# Side chain replacements in a minibinder against a PABS domain-containing protein

The target was a PABS domain-containing protein from the Microgenomates group.

Target sequence: MSIISQLKKQFVPEIIAKLQSKYNGTIFVKDGYGSRYIHTEVSEVTQSGGITQNLWPPVLKKIALPRKSWLILGLAGGTLAKQISTHYSPSRMVGVEIDPVMIEIGKKYFALDQVPNLEIVESDANRFVMNSKHHFDYILVDLYLGDKIPNFISDPQFLNKLSRLGSYVVFNRLFYTPAMRRSAQEFTKSLSAYFSHIRLIRSLANLLIIARAKPDDI

Starting minibinder, 67 residues: EREEVRDVVRIFLQFFKSLKETNGKSGKGPEPMLAMLMRMRQFFQEFGDPDTDLIRAIDDLLRELLR

Co-folded model of the target and the binder:
């Protein structure tokens, strides 16, 4: 038919699946705008796929090296893990995700189970970090419940532990309302108590906060 | 058909401007509009004979949306 009809079809999202989660409520898997993506009933903030494919690369290009170890807090459907695996050949990668329905979606709709060198851990991210003894070259904190960030990310004990477990810790913050910007800026200021150097990158509608570990005696 | 597509895109971009204004007041996030604009930009850059004025208009909207 007409090229206008073909164009319109590309920009109408189609629901591929709806799944119920005790952590996220209804989770939608959609095809739209040229890609597959996940959001929850709480907000239209993309949890995996879609525009999140453009979110992390500016940070990864700045700091990522091949054959390093990675911890992802908030694996979701696995877009970030796939990007790291594809471009940096990690020596080890651990993805932590509290929601087993999100992991199921990642495996079924995003080929998450085909990402090499990825260990998937179904766990509360706070508990995983507080009990972990393994050091990672990169820790990526990508924890959102819809458009809300868990309170424990600002806890001094959590931040102190992250600073000992990771050479680099990167925090993803939504940054598109005045309240979100104020919250991200206040959080950024608090990080200097735990980390030696802070670098900021605006990416899409987010602020990515790169925090480098303090020089440590060991 | 090229001119017809160009006219539809222009009408769509004007309509999108109106939606952005309303959406900003409601406090909704920019992600659906961002995804749409990025895909439209990609589509016209890769498809046929790219219109630099349309690409520039899309880029201006993206810049404004992400300011």
């Amino acid at each position: 038919m007409s090229i206008i009809s073909q164009l319109k079809k590309q920009f109408v999202p189609e629901i591929i699946a709806k799944l119920q989660s005790k952590y996220n409520g209804t989770i939608f898997v959609k095809d739209g705008y040229g890609s597959r993506y996940i959001h929850t009933e709480v907000s239209e903030v993309t949890q995996s796929g879609g525009i999140t494919q453009n979110l992390w690369p500016p940070v990864l290009k700045k700091i990522a090296l091949p054959r390093k170890s990675w911890l992802i807090l908030g694996l979701a459907g696995g877009t970030l893990a796939k990007q790291i695996s594809t471009h940096y050949s990690p020596s080890r990668m651990v993805g932590v995700e509290i929601d087993p329905v999100m992991i199921e979606i990642g495996k079924k709709y995003f080929a998450l189970d085909q990402v090499p060198n990825l260990e998937i851990v179904e766990s509360d991210a706070n508990r995983f970090v507080m009990n972990s003894k393994h050091h990672f070259d990169y820790i990526l904190v990508d924890l959102y419940l819809g458009d809300k960030i868990p309170n424990f990310i600002s806890d001094p004990q959590f931040l102190n532990k992250l600073s000992r477990l990771g050479s680099y810790v990167v925090f993803n913050r939504l940054f598109y309302t005045p309240a979100m910007r104020r919250s991200a800026q206040e959080f950024t200021k608090s990080l200097s108590a735990y980390f030696s150097h802070i670098r900021l990158i605006r990416s899409l509608a987010n602020l990515l906060i790169i925090a480098r570990a303090k020089p440590d005696d060991i | 058909e090229r001119e017809e597509v160009r006219d539809v895109v222009r009408i769509f971009l004007q309509f999108f401007k109106s939606l952005k204004e309303t959406n900003g007041k409601s406090g909704k996030g920019p992600e659906p509009m961002l995804a749409m604009l990025m895909r439209m930009r990609q589509f016209f850059q890769e498809f046929g004979d790219p219109d630099t004025d349309l690409i520039r208009a899309i880029d201006d909207l993206l810049r404004e949306l992400l300011r």

Every structure and binding outcome here was predicted by computer rather than measured.

## P30E and M36I

Under the P30E and M36I variant, interaction with the target was predicted to be strongly disfavoured. In the starting binder's second helix, P30 rested against target Y176, and M36 lay against target F11 and Y33. The new design could not be placed reliably on the target, leaving no new contacts to compare. A charged glutamate may have suited its aromatic neighbour poorly, or the branched isoleucine may have lacked methionine's flexible reach. The starting design remained the incumbent, the best so far and the basis for the next design.

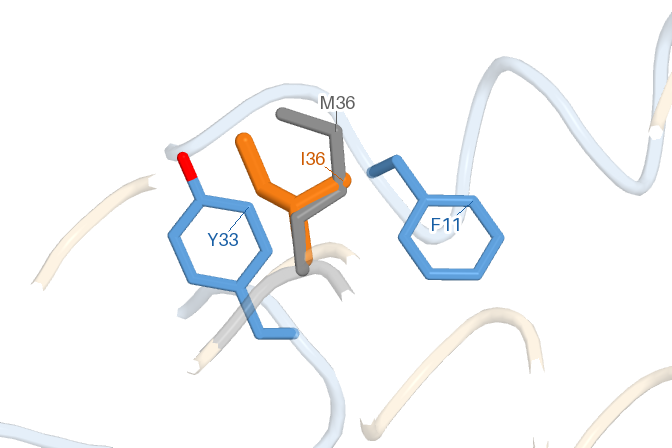
M36I laid onto the earlier design's pose, with the old side chain in gray, the new one in orange, and target F11 and Y33 in blue. In every panel, a dashed line is a polar contact in that particular model; the discussion ignores those that don't recur across predictions.

## P30F and R67A

When introduced into this binder, P30F and R67A improved predicted binding. F30 kept proline's contact with target Y176 and also reached A205, suggesting that a larger nonpolar ring covered this patch better. At the binder's C-terminus, the hydrogen bond to target R181 came from the backbone, so alanine preserved it, adding another to target R202. Binder L34, meanwhile, slipped away from target L204. Either replacement could have produced the gain, and both were carried forward.

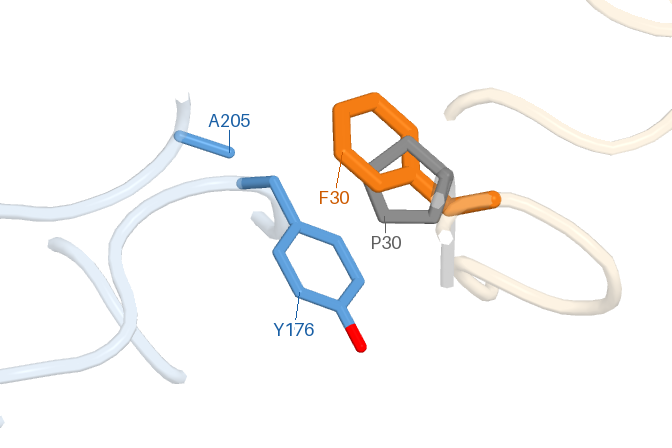
P30F beside target Y176 and A205.

## E31L and L34N

Modelled binding by the E31L and L34N variant trailed far behind that of the incumbent. In the second helix, E31 had hydrogen bonded to target T46 while touching V45, I51 and Y176, and binder L34 had only grazed target I51. No dependable arrangement emerged for the new complex. Leucine's side chain cannot form hydrogen bonds, and asparagine is polar and a poor helix former, so either could have contributed. Neither was kept.

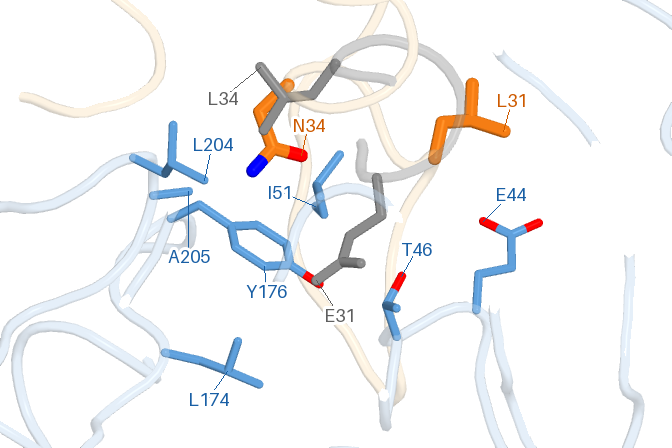
E31L and L34N overlaid on the earlier pose, near target T46, I51, Y176 and L204.

## V8F and R39Y

V8F with R39Y: a better binder, by prediction. In the first helix, V8 had scarcely reached target L7, whereas F8 settled against I4, L7 and K8 of a target helix. In the binder's second helix, Y39 gave up arginine's hydrogen bond to target Q10, but stayed against Q10, Y33 and G34 and added L7 and F11. Broad aromatic rings plausibly suited this largely hydrophobic surface, although their separate effects were unknown. Both became part of the incumbent.

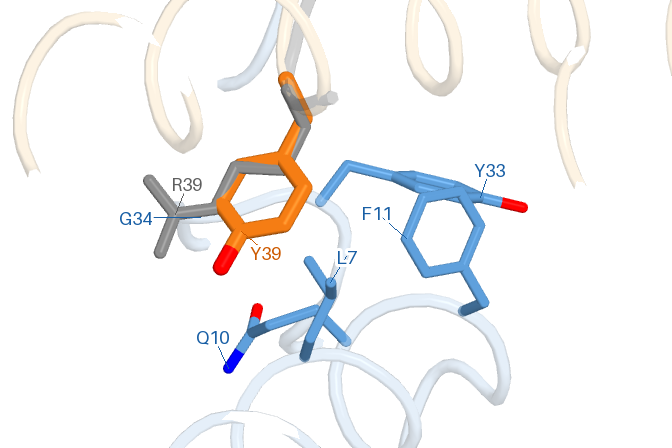
R39Y among target L7, Q10, F11, Y33 and G34.

## M36Q and M38I

With M36Q and M38I in place, interaction with the target was computed to be much less favourable. These second-helix methionines had served different patches, M36 meeting target F11 and Y33, and M38 meeting target N54 and L204. The variant gave no trustworthy bound structure. Glutamine's polar amide may have been a poor partner for the aromatic rings, and isoleucine may have been too short. The incumbent kept both methionines.

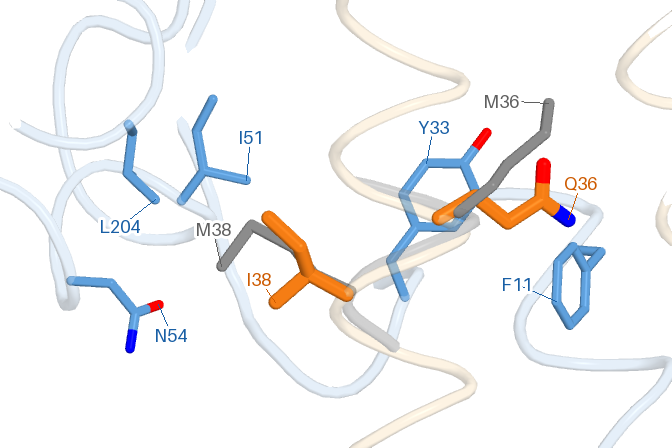
M38I and M36Q superimposed on the earlier pose, with target F11, Y33, I51, N54 and L204.

## V5K and M38T

Introducing V5K and M38T severely impaired predicted binding. Position 5, in the first helix, made only glancing contact as either valine or lysine. The clearer change was at binder position 38, where threonine lost target L204 and only brushed N54. Elsewhere, binder Y39 lost target F11, and binder F47 lost target I3. A small polar residue probably could not fill methionine's space, though the lysine may also have mattered. The design was dropped.

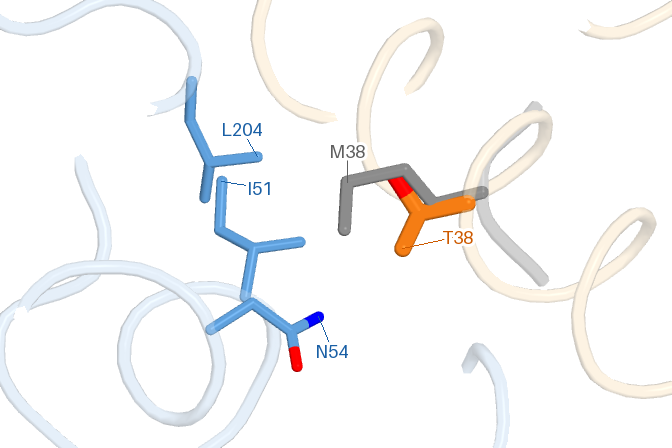
M38T beside target I51, N54 and L204.

## E31P and F47Y

Predicted binding by the E31P and F47Y variant surpassed that of the incumbent. P31 gave up glutamate's hydrogen bonds to target T46, kept the contact with V45, and added E44 and Y176. Proline is often tolerated near the start of a helix, as it was here, and removing a negative charge near target E44 may have helped. Farther along the same helix, Y47 touched target I3 just as phenylalanine had. The contacts changed more at position 31, but that did not isolate its effect. Both replacements were carried forward.

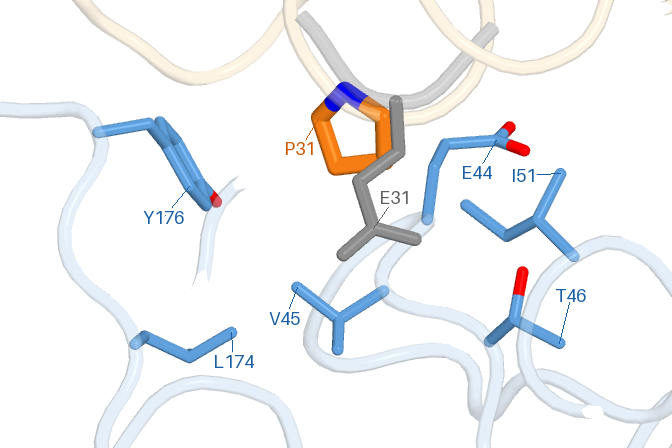
E31P near target E44, V45, T46 and Y176.

## G27P and M36Q

G27P with M36Q: a far worse binder in the prediction. G27, in the loop before the second helix, had only skimmed target Y176 and T177, while binder M36 had leaned on target F11 and Y33. How the variant would sit on the target was left unresolved. This echoed the earlier M36Q design and hinted that a polar residue fitted poorly there, although proline could also have strained the loop. The incumbent stood.

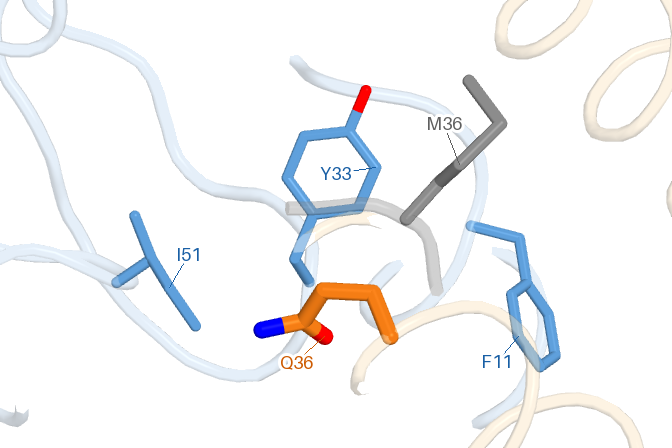
M36Q with target F11, Y33 and I51.

## G27P and F43L

Under the G27P and F43L variant, interaction with the target was expected to be heavily disfavoured. P27 actually gained contacts, forming a backbone hydrogen bond to target Y176 and resting on T177. In the second helix, L43 kept target L7 but traded I3 for F11, and binder Y39 lost target L7. These mixed changes did not readily explain so large a drop, which might have reflected the missing ring or a stiffer loop. Neither replacement was retained.

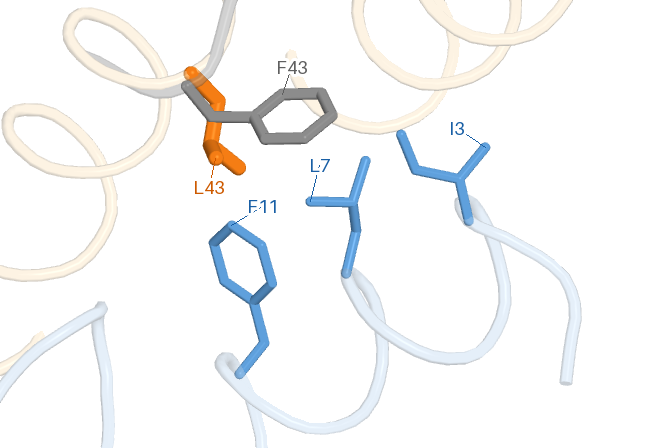
F43L beside target I3, L7 and F11.

## F8V and P31H

When made in the incumbent, F8V and P31H impaired modelled binding. F8 had been nestled against target I4, L7, K8 and F11, whereas valine held no consistent contact. H31 lost target E44 but restored hydrogen bonding to T46 and reached I51. The likeliest reading was that these gains could not make up for the missing phenylalanine. F8 and P31 stayed.

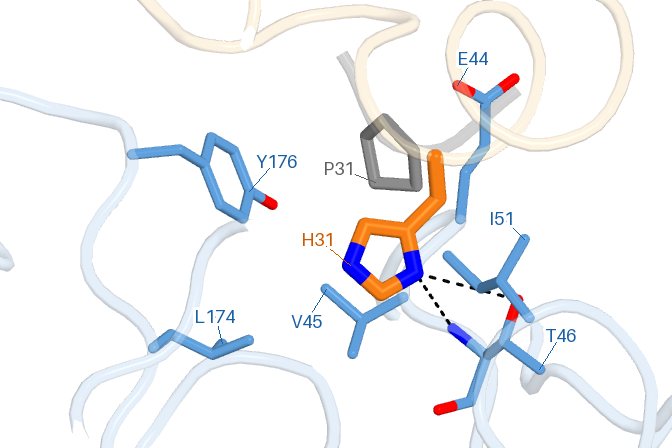
P31H among target E44, V45, T46, I51 and Y176.

## Y39N and F43L

Computed binding by the Y39N and F43L variant fell far short of the incumbent's. N39 hydrogen bonded to target Q10 and still touched Y33, but no longer reached L7, F11 or G34. Binder L43 met target Q6 in place of I3 and L7, and binder M40 and Y47 lost their respective contacts with target F11 and I3. The smaller side chains apparently left much of the hydrophobic patch uncovered, and the design was set aside.

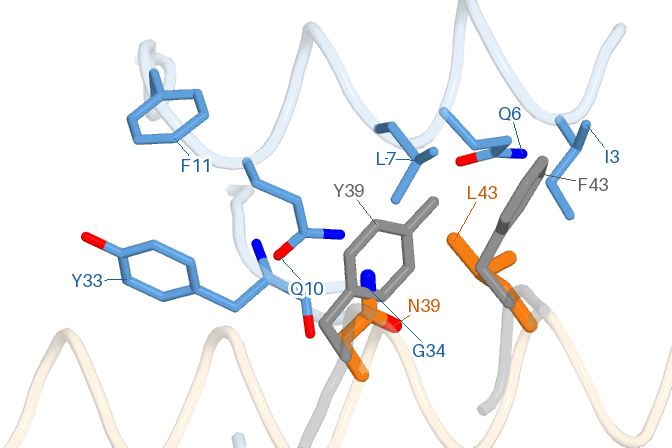
Y39N and F43L with target I3, Q6, L7, Q10, F11, Y33 and G34.

## M36F and Y39H

M36F with Y39H: a much weaker predicted binder. F36 touched target F11 and Y33, as methionine had. H39 gained hydrogen bonds to target Q10 and the backbone of Y33 but lost L7. In the first helix, binder F8 lost target K8 and F11, and binder E4 lost target I4. A rigid ring at position 36 may have shifted the fit, or histidine may have offered too little nonpolar surface. The incumbent was unchanged.

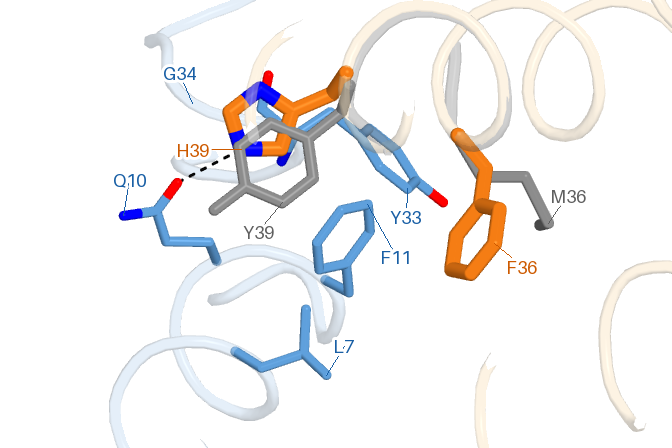
Y39H and M36F near target L7, Q10, F11, Y33 and G34.

## M36E and F43D

With M36E and F43D, interaction with the target was predicted to be sharply disfavoured. Binder M36 had covered target F11 and Y33, and binder F43 had covered target I3 and L7. No convincing binding mode was found for the variant. Both replacements put negative charges where hydrophobic groups had met, and the cost of stripping water from them was a likely reason. Both were discarded.

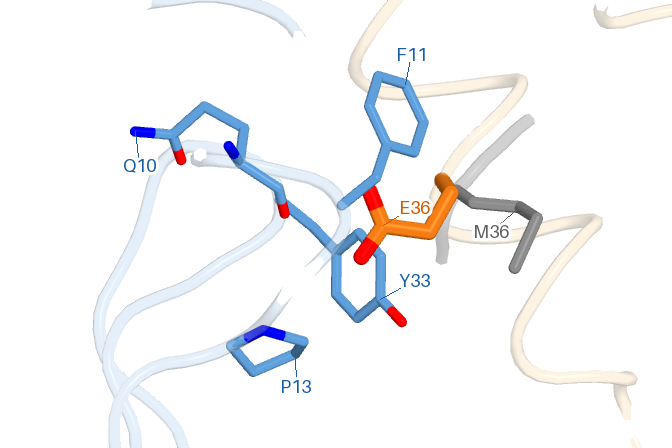
M36E laid onto the earlier pose, beside target Q10, F11, P13 and Y33.

## F30I and M38I

Once introduced, F30I and M38I weakened predicted binding. I30 still met target Y176 but lost A205, while I38 kept target I51 but lost N54 and L204. Binder F8 also parted from target F11, and binder P32 from target E44. Isoleucine preserved the hydrophobic character of both positions, which suggested that reach and shape mattered too. The incumbent retained F30 and M38.

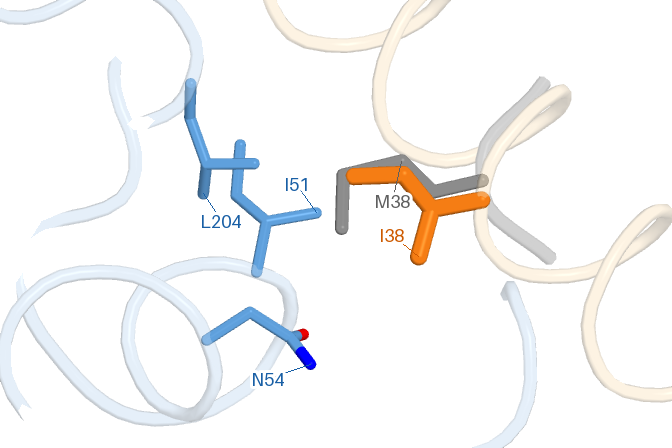
M38I next to target I51, N54 and L204.

## E4D and F8L

Binding by the E4D and F8L variant was predicted to lag far behind that of the incumbent. In the first helix, E4 had lain against target I4, and F8 had spanned target I4, L7, K8 and F11. The variant's position on the target was too uncertain to read contacts from. Leucine offered less surface than phenylalanine, but the earlier design with an even smaller valine there had suffered less. Aspartate, shorter than glutamate and less suited to helices, may therefore have contributed. Neither replacement was adopted.

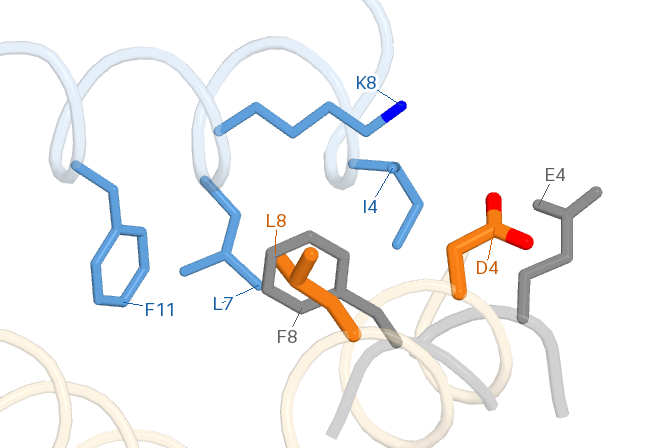
F8L and E4D overlaid on the earlier pose, with target I4, L7, K8 and F11.

## V8F, P30F, E31P, R39Y, F47Y and R67A together

The best design overall carried these six replacements. It was predicted to bind far better than the starting design, with moderate confidence in its modelled interface.

Final sequence: EREEVRDFVRIFLQFFKSLKETNGKSGKGFPPMLAMLMYMRQFFQEYGDPDTDLIRAIDDLLRELLA

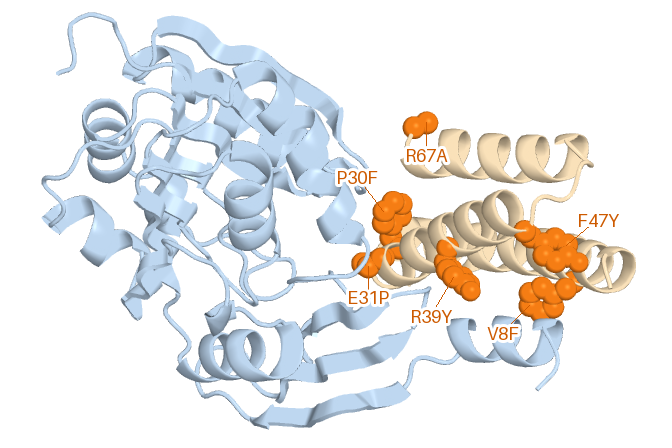
The final complex, with the target in pale blue, the binder in pale orange, and side chains that differ from the start as orange spheres.

## What this target wants from a binder

The predictions favoured broad nonpolar coverage of target I3, I4, L7, F11 and Y33. The binder supplied it with aromatic rings at positions 8, 39, 43 and 47 and flexible methionines at 36 and 40. Every design that replaced M36 or F43 fared far worse, although replacements always came in pairs, so individual preferences remained inferences.

Elsewhere, the favoured design had phenylalanine at position 30 spanning target Y176 and A205, a compact proline at 31 beside target E44 and V45, and a long methionine at 38 reaching target I51, N54 and L204. Binder L66 lay against target L204 and A205. The hydrogen bonds at the binder's tail came from its backbone, and alanine sufficed at position 67.

The predictions argued against charged or small polar residues on the hydrophobic face, against shrinking the rings at binder positions 8, 30, 39 and 43, and against short, branched side chains at 36 and 38. Designs that gained hydrogen bonds while giving up phenylalanine or tyrosine packing consistently came out behind.